# Editing a nanobody against a plastocyanin-like domain

The starting design was a 126-residue nanobody (VHH), modelled with its CDR3 loop running along a strand of the target and its other loops and framework closing in alongside. The target was a plastocyanin-like domain-containing protein from a Chloroflexota bacterium, possibly a single domain of it. All structures and changes in binding described here were computed, and none was measured.

Target sequence: MSLHDSDPVFPAWIDVGTGATVRWTNYGSAPQILRSGTPERPRPFFTAWIPPDASFSYTFTRTGTFEFFLQAHPEVQGKVTIR

Starting binder, numbered sequentially rather than by an antibody scheme: QVQLQESGGGLVQAGGSLRLSCAASERTVSNYAMGWFRQGPGKEREFAAAILASDDSTYYADSVKGRFTISRDNDKNTVYLQMNSLKPDDTAVYYCAAHREVVIEDDDDDDPFYYWGQGTQVTVSS

Backbone model:
């Protein structure tokens, strides 16, 4: 999943199997704080500080749909569905 | 509480070098991602460099790659920024920062996500 400042995340929604590792890469020029949940209801699953050109990886071990957003750009949101 | 104190700023001629230091209180440098940001005249604060606590990976803004090197000494609880081949455009107040790198399945109810130092002036003359 690609992060680029205030641009929409790409892809914004993926569907993968249990045990999958999802990687977010920051292609923007500023560090980002990636948070699970929504801006209205943040969830405690992960929060990651991702400097430019860095990546964060998270391995999902439970089924469900997991939302995420950027703290500095709350309109940048996405989902991961684990089947 | 994390406190950060920068030092090593000053006036230097273009093409010169400086090394900035950031002394941290407590065991911050081994537990936090450490970084340097800068704010030039009339500009917004921008990212310069970071070093991760987890694996010592380093990351740089494109404008400083190949010229600046971030490092840390966990025993001294200190982070350094070696700045070489300085240009007038590098003139800025340089800020040290400490960031929580990754938080997993933890409901943080009292910890700031990051801490800032007070800054040190670097001036590069032509």
């Amino acid at each position: 999943m690609s992060l680029h400042d205030s641009d929409p995340v790409f892809p914004a929604w993926i569907d993968v199997g249990t045990g999958a590792t999802v990687r977010w890469t920051n292609y923007g020029s500023a560090p980002q704080i990636l948070r699970s949940g929504t801006p209205e209801r943040p969830r405690p699953f992960f929060t990651a500080w991702i400097p430019p050109d860095a990546s964060f990886s998270y391995t999902f071990t439970r089924t469900g749909t997991f939302e995420f957003f950027l703290q500095a750009h709350p309109e940048v949101q996405g989902k991961v569905t684990i089947r | 509480q994390v406190q950060l104190q920068e030092s090593g700023g000053g006036l230097v001629q273009a093409g010169g070098s400086l090394r900035l230091s950031c002394a941290a209180s407590e065991r911050t440098v081994s537990n936090y991602a450490m970084g340097w940001f800068r704010q030039g005249p009339g500009k917004e604060r921008e990212f310069a460099a970071a070093i991760l606590a987890s694996d010592d990976s380093t990351y740089y803004a494109d404008s400083v790659k190949g010229r600046f090197t971030i490092s840390r000494d966990n025993d001294k609880n200190t982070v350094y920024l070696q700045m070489n081949s300085l240009k007038p455009d590098d003139t800025a107040v340089y800020y040290c920062a400490a960031h929580r790198e990754v938080v997993i399945e933890d409901d943080d109810d009292d910890d700031p996500f990051y801490y800032w130092g007070q800054g040190t002036q670097v001036t590069v003359s032509s």

In CDR3, Glu101, Val103 and Glu105 formed backbone-to-backbone hydrogen bonds with the target's Trp49, Thr47 and Pro44–Phe45 segment, respectively. Between them, binder Val102 and Ile104 rested on target Phe56 and Tyr58. Binder Ala33, Ala50 and His99 gathered around target Trp49, while binder Phe113 covered target Ile33 and Thr47.

Tyr59 of CDR2 lay against target Pro51, Asp53 and Ala54. Framework Phe37 and Phe47 met target Pro31, with Phe47 also reaching target Pro51 and Pro52. Framework Lys65 formed a salt bridge with target Asp53, although the binder's like-charged Asp62 was close by.

## Mutant 1: A50I+L52V

With A50I+L52V, predicted affinity fell far below that of the starting design, which was retained. In CDR2, Ala50 had pressed against target Trp49, while Leu52 only grazed it. The mutant could not be placed reliably on the target. Isoleucine may have crowded a space suited to a methyl group, but its effect was not isolated.

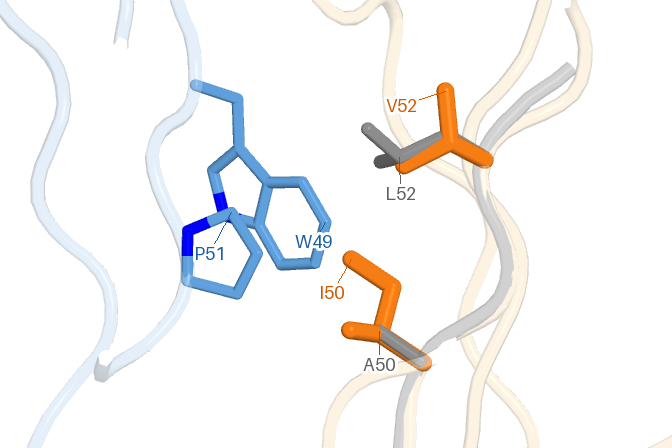
A50I+L52V laid onto the earlier pose near target Trp49 and Pro51, with old side chains gray, new ones orange and target residues blue. In every panel, a dashed line is a polar contact in that particular model; the discussion ignores those that don't recur across predictions.

## Mutant 2: Y59H+E105D

Checked in silico, Y59H+E105D looked like an upgrade and became the best design so far. Binder His59 kept the tyrosine's contacts with target Pro51 and Ala54, gave up the one with Asp53, and added a hydrogen bond to the backbone of target Pro52. Binder Leu52 also gained contact with target Pro51. Binder Asp105 preserved the backbone bonds to target Pro44 and Phe45. The compact, polar imidazole plausibly suited the proline-rich loop, though either edit could have contributed.

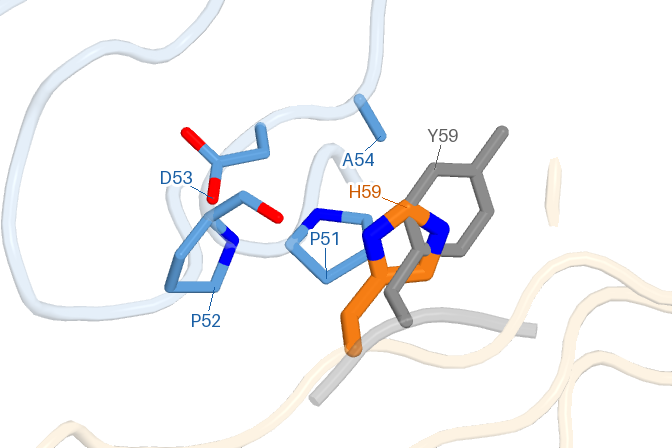
Y59H beside target Pro51, Pro52, Asp53 and Ala54.

## Mutant 3: A50S+H59R+H99N

Once the binder acquired A50S+H59R+H99N, the complex was predicted to be far less stable, and the edits were dropped. Binder Ala50 and His99 had both touched target Trp49, and His59 had bonded to the target's backbone. No dependable pose emerged. Serine and asparagine may have been poor partners for the indole, and arginine too long for the histidine's place.

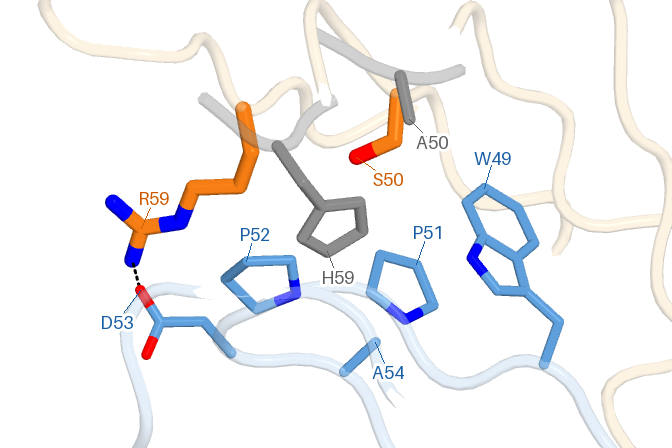
H59R and A50S with target Trp49 and the Pro51–Ala54 stretch.

## Mutant 4: A33R+L52F

A33R+L52F sharply decreased predicted affinity relative to the best design so far. Ala33 in CDR1 had contacted target Trp49, and Leu52 in CDR2 had spanned target Trp49 and Pro51. Both replacements were larger, and one was charged, so crowding around the tryptophan was a reasonable inference, although the mutant's position was uncertain.

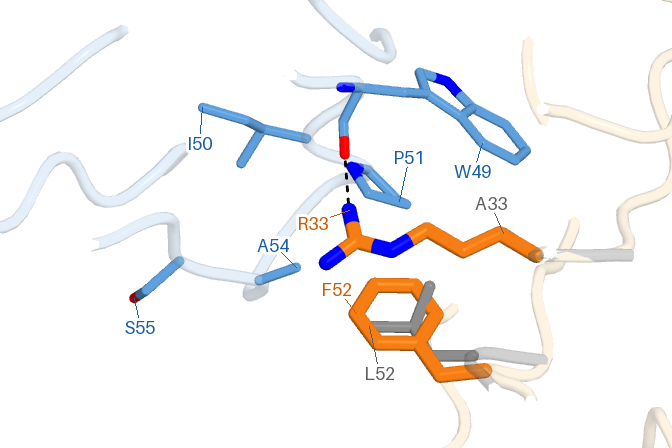
L52F and A33R near target Trp49, Ile50 and Pro51.

## Mutant 5: A33P+D107F+F113N

In the computation, A33P+D107F+F113N was a large downgrade and was discarded. Binder Phe113 had covered target Ile33, Thr47 and Trp49, Ala33 had adjoined that tryptophan, and Asp107 had only brushed target Pro44. The new contacts could not be assigned. Asparagine probably offered too little nonpolar surface, and proline may have disturbed the CDR1 backbone.

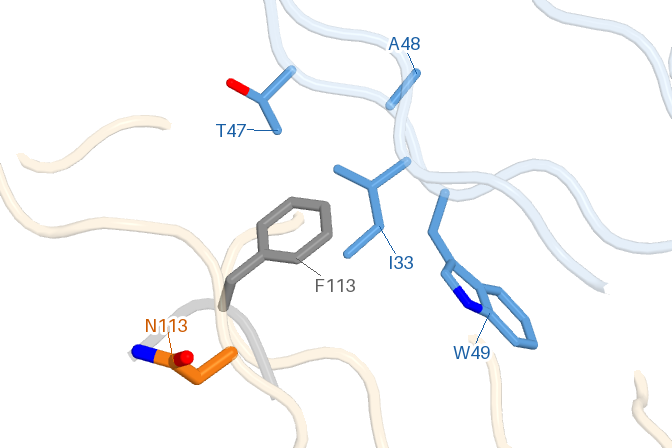
F113N superimposed on the earlier pose, with target Ile33, Thr47, Ala48 and Trp49.

## Mutant 6: V102N+V103Q+F113W

With V102N+V103Q+F113W, the complex was expected to be less stable, so the best design so far stood. Binder Val102 had rested on target Phe56, Val103 had paired with target Thr47, and Phe113 had covered the patch around target Ile33. No convincing arrangement replaced these contacts. Valines favor extended strands, so losing both may have loosened CDR3, and tryptophan may have been oversized.

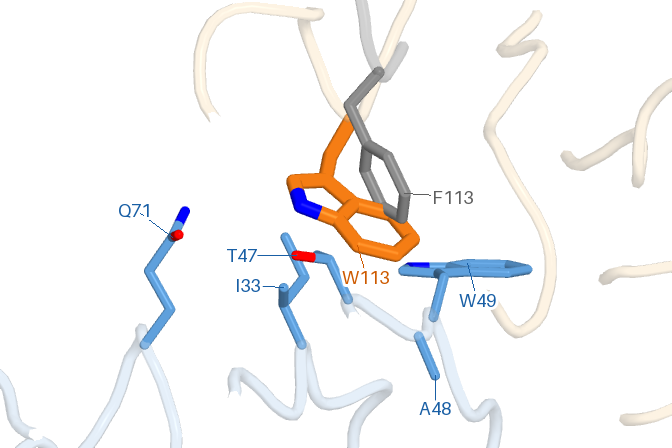
F113W overlaid on the earlier pose near target Ile33, Thr47, Trp49 and Gln71.

## Mutant 7: L52Y+V102I+D106E

L52Y+V102I+D106E greatly lowered modelled affinity and was not kept. Previously, binder Leu52 had met target Trp49 and Pro51, Val102 had met target Phe56, and Asp106 had made a backbone bond to target Pro44. The mutant had no trustworthy pose. Tyrosine was the least conservative edit and, like the earlier phenylalanine, perhaps too bulky there.

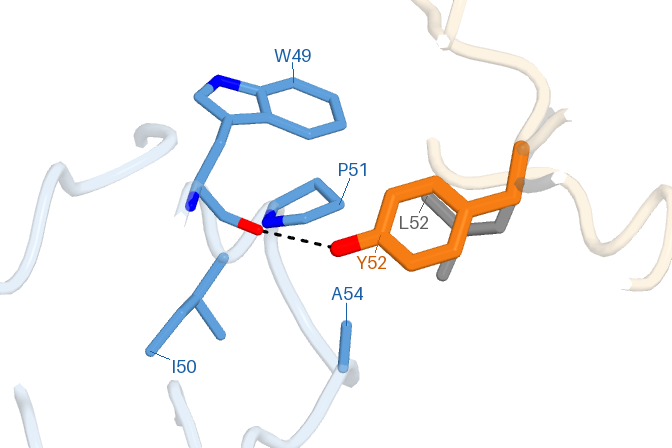
L52Y beside target Trp49, Ile50, Pro51 and Ala54.

## Mutant 8: A33P+L52T+V103N

Evaluated computationally, A33P+L52T+V103N looked much poorer than the best design so far. Binder Ala33 and Leu52 had flanked target Trp49, while Val103 had bonded to target Thr47, and their replacements could not be located with confidence. Threonine offered less hydrophobic surface than leucine, and proline and asparagine, both poor strand formers, may have unsettled the backbone.

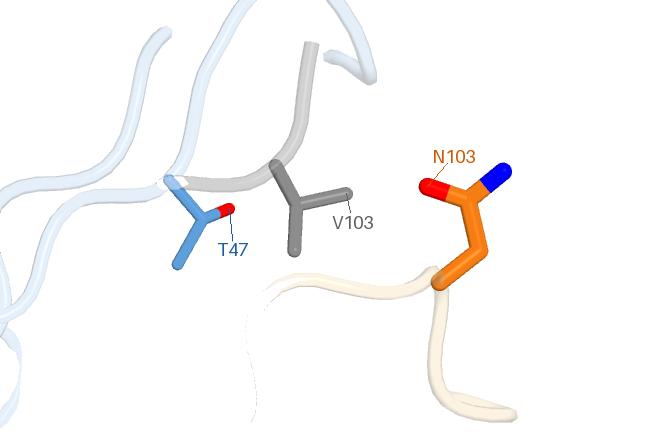
V103N placed on the earlier pose opposite target Thr47.

## Mutant 9: H99F+R100I+D107M

A binder carrying H99F+R100I+D107M was predicted to form a less stable complex and was set aside. In CDR3, Phe99 lay on target Trp49 as histidine had. Ile100 and Met107, like their predecessors, scarcely reached target Trp49 and Pro44, respectively. These unchanged contacts did not explain the decline, but the added hydrophobicity brought no net benefit.

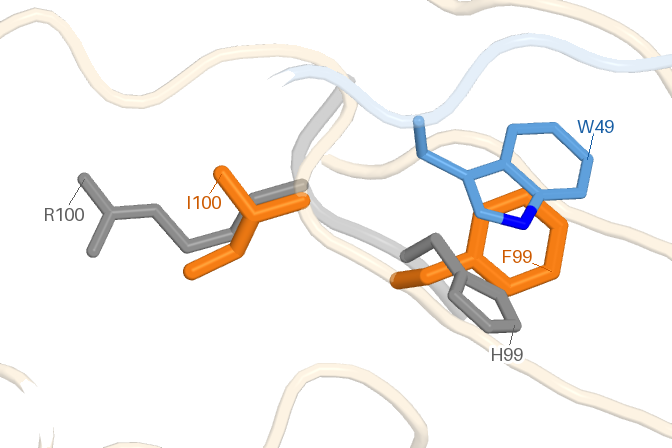
H99F and R100I next to target Trp49.

## Mutant 10: H59N+D105E+F113L

For H59N+D105E+F113L, computed affinity was far below that of the best design so far. Binder His59 had engaged the target's Pro51–Pro52 loop, and Phe113 its Ile33 patch, but the mutant's placement was unresolved. Glutamate at binder position 105 had already supported the same backbone bonds as aspartate, which made the two lost rings the likelier cause.

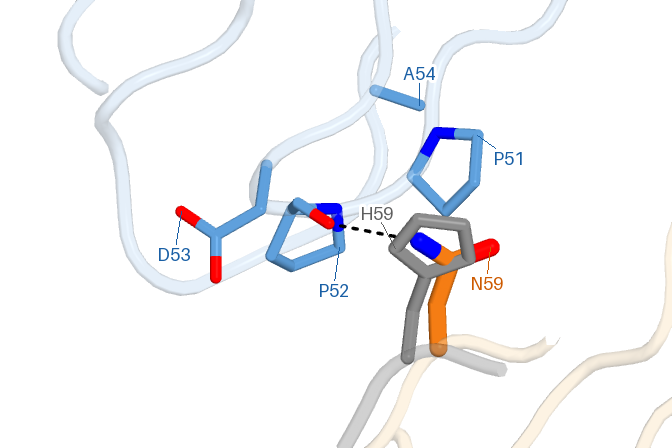
H59N with target Pro51, Pro52, Asp53 and Ala54.

## Mutant 11: A50P+F113N

In silico, A50P+F113N appeared to be a severe downgrade and was rejected. Both original binder residues had contacted target Trp49, and no clear binding mode remained. Proline removed a backbone hydrogen-bond donor and may have distorted the start of CDR2, while asparagine presumably could not replace a phenyl ring.

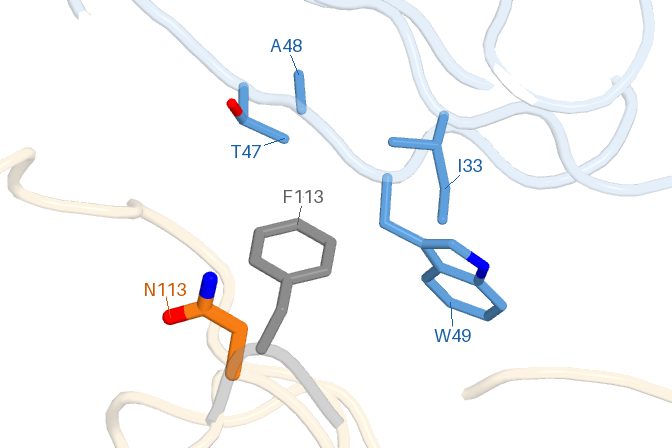
F113N mapped onto the earlier pose beside target Ile33, Thr47, Ala48 and Trp49.

## Mutant 12: T28I+H99Y+D109S

With T28I+H99Y+D109S, the complex was predicted to be more stable, and all three edits were carried forward. Binder Tyr99 took over the histidine's contact with target Trp49. Binder positions 28 and 109 made no persistent target contact before or after. Tyrosine's broad ring and polar hydroxyl may have suited the site, since the mutant containing Phe99 had fared worse. The accompanying edits differed, however, and the contacts alone did not account for the gain.

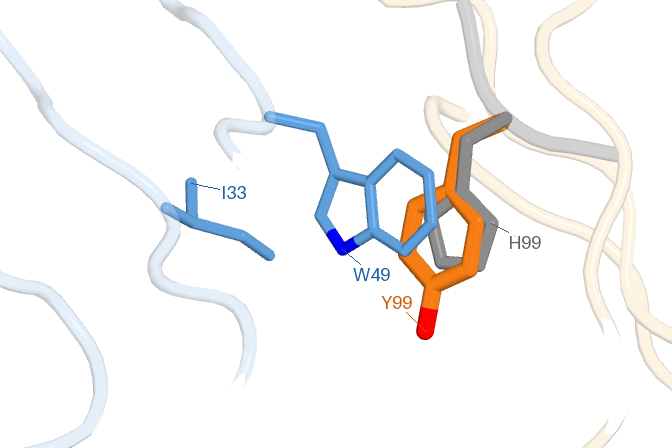
H99Y near target Ile33 and Trp49.

## Mutant 13: L52S+Y99L+F113Q

L52S+Y99L+F113Q steeply reduced predicted affinity relative to the new best design so far. All three original side chains had bordered target Trp49, with binder Phe113 by now also reaching target Ala48. The mutant yielded no reliable pose, consistent with the loss of two aromatic rings and a leucine from around the tryptophan.

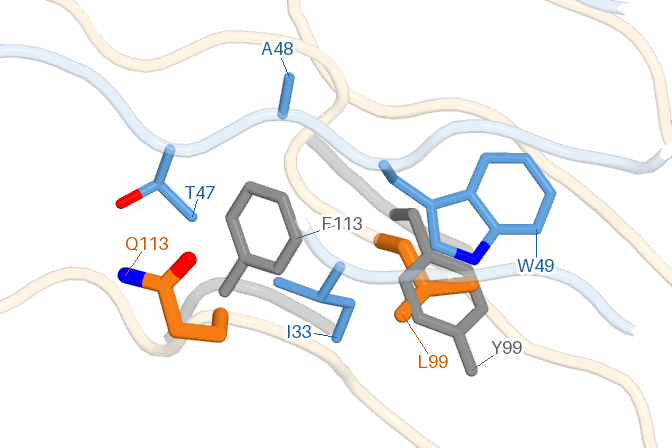
F113Q and Y99L with target Ile33, Thr47, Ala48 and Trp49.

## Mutant 14: N31R+I104T+D106P

When modelled, N31R+I104T+D106P looked like an improvement and became the best design so far. Binder Ile104 had touched target Phe46 and Tyr58, whereas Thr104 kept only Tyr58. Binder Pro106 lost the aspartate's faint contact with target Pro44, against which binder Asp105 now packed in place of Asp107. Binder position 31 still had no lasting contact. Proline may have stiffened CDR3 in a useful shape, but the contacts gave no clear reason for the gain.

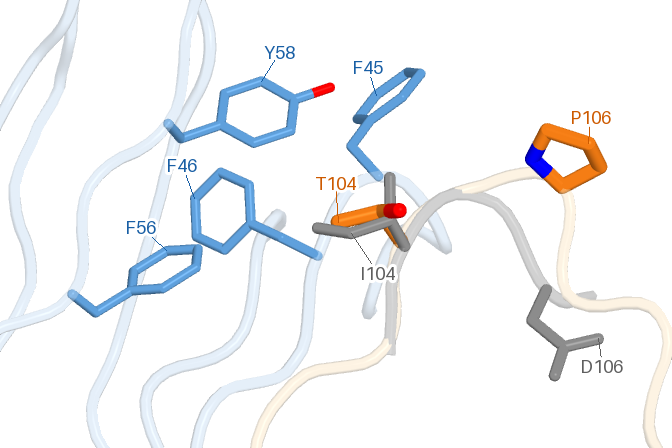
I104T and D106P near target Phe45, Phe46, Phe56 and Tyr58.

## Mutant 15: A50P+F113L

Adding A50P+F113L was predicted to destabilize the complex greatly, and neither edit was kept. Binder Ala50 had nestled against target Trp49 and Pro51, and Phe113 against target Ile33 and Thr47–Trp49. The mutant's orientation was undetermined. Keeping position 113 hydrophobic was not enough in this pairing, although the proline alone could have been responsible.

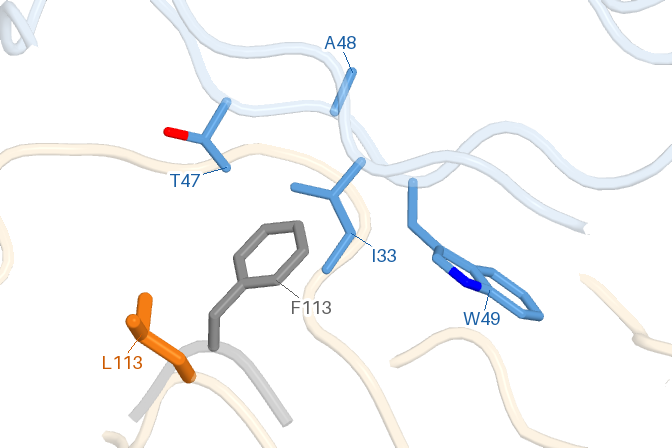
F113L laid onto the earlier pose with target Ile33, Thr47, Ala48 and Trp49.

## Mutant 16: L52E+E101K+F113I

With L52E+E101K+F113I, expected affinity dropped far below that of the best design so far. Binder Leu52 and Phe113 had packed against target Trp49, and Glu101 had bonded to its backbone. No credible pose followed. Lysine could in principle keep that bond, so a charge at position 52 or the missing ring at 113 seemed likelier causes, without excluding the charge reversal.

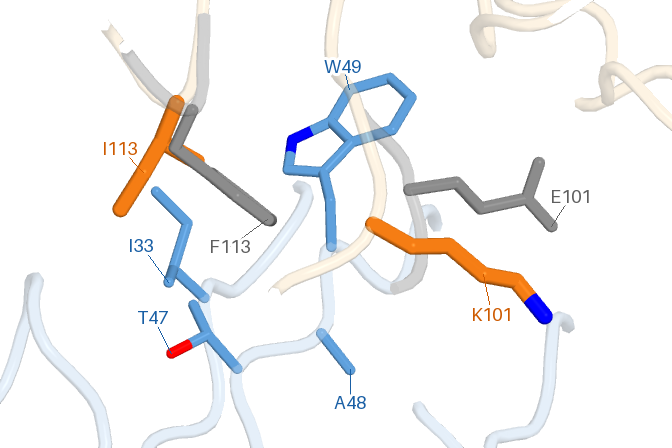
F113I and E101K overlaid on the earlier pose near target Ile33, Thr47, Ala48 and Trp49.

## Mutant 17: H59V+Y99K+V102T

By computation, H59V+Y99K+V102T was a major step down and was abandoned. Binder His59, Tyr99 and Val102 had engaged target Pro52, Trp49 and Phe56, respectively, and the new contacts were uncertain. Valine could not supply the histidine's side-chain hydrogen bond, while lysine and threonine probably matched the target's aromatic surfaces less well.

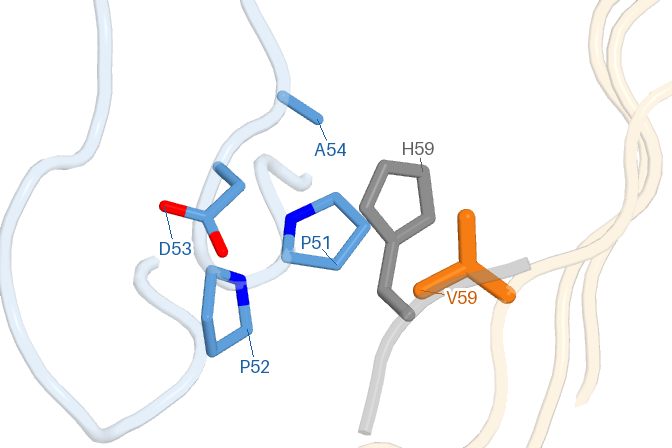
H59V beside target Pro51, Pro52, Asp53 and Ala54.

## Mutant 18: H59I+Y99V

The complex bearing H59I+Y99V was computed to be much less stable, leaving the best design so far unchanged. Branched aliphatic groups replaced the binder's rings at target Pro51 and Trp49, and no well-defined pose resulted. This suggested that flat shape or hydrogen bonding mattered at one or both positions, beyond simple hydrophobicity.

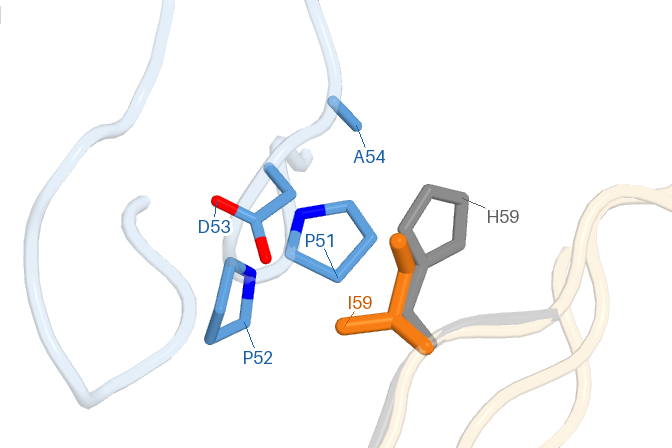
H59I superimposed on the earlier pose along target Pro51–Ala54.

## Mutant 19: A33Q+Y99H+D105T

A33Q+Y99H+D105T caused a large decrease in predicted affinity and was not adopted. Binder Ala33 and Tyr99 had adjoined target Trp49, and Asp105 had bonded to target Pro44 and Phe45. The mutant could not be positioned with confidence. Because His99 had been compatible with earlier poses, crowding by glutamine or a disturbance from threonine probably added to any cost of that reversion.

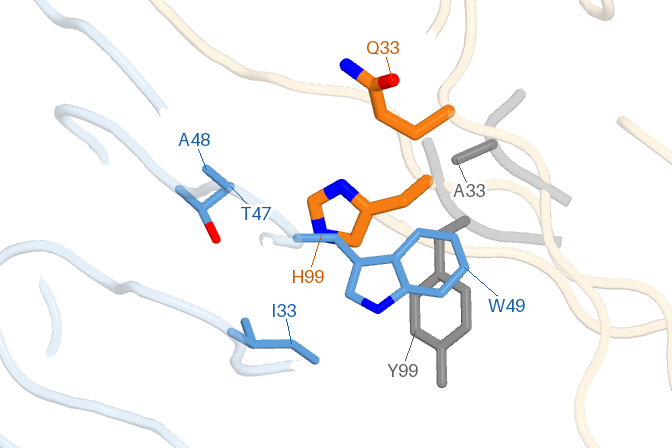
Y99H and A33Q with target Ile33, Thr47, Ala48 and Trp49.

## The final design and what the target favored

Mutant 14 was the best design overall, combining Y59H+E105D, T28I+H99Y+D109S and N31R+I104T+D106P. Its predicted binding was far better than that of the start, and its interface was modelled with moderate confidence.

Final sequence: QVQLQESGGGLVQAGGSLRLSCAASERIVSRYAMGWFRQGPGKEREFAAAILASDDSTHYADSVKGRFTISRDNDKNTVYLQMNSLKPDDTAVYYCAAYREVVTDPDDSDDPFYYWGQGTQVTVSS

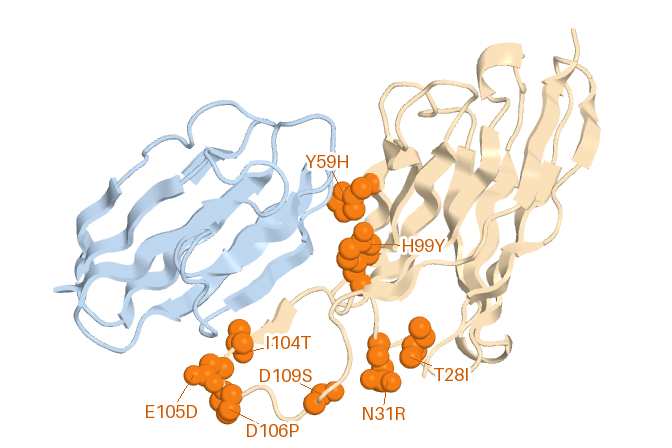
The whole final complex, with the target pale blue, the binder pale orange and side chains that differ from the start as orange spheres.

The predictions favored a close fit around target Trp49: small alanines at binder positions 33 and 50, leucine at 52, tyrosine at 99 and phenylalanine at 113. At the target's Pro51–Pro52 loop they favored binder His59, which both packed and hydrogen-bonded. Framework Phe37, Phe47 and Lys65 supplied further packing and the salt bridge to target Asp53, but were never varied.

The favored designs also kept binder positions 101, 103 and 105 paired with the target backbone, with valines at 102 and 103 and a β-branched residue at 104 against target Tyr58.

The predictions argued against bulk or proline at binder positions 33 and 50, aromatic or polar replacements at 52, loss of the rings at 59 and 99, and every tested substitute for Phe113. Since edits always came in groups, these were preferences inferred from combinations, and they pointed above all to preserving the enclosure of target Trp49 and the backbone pairing beside it.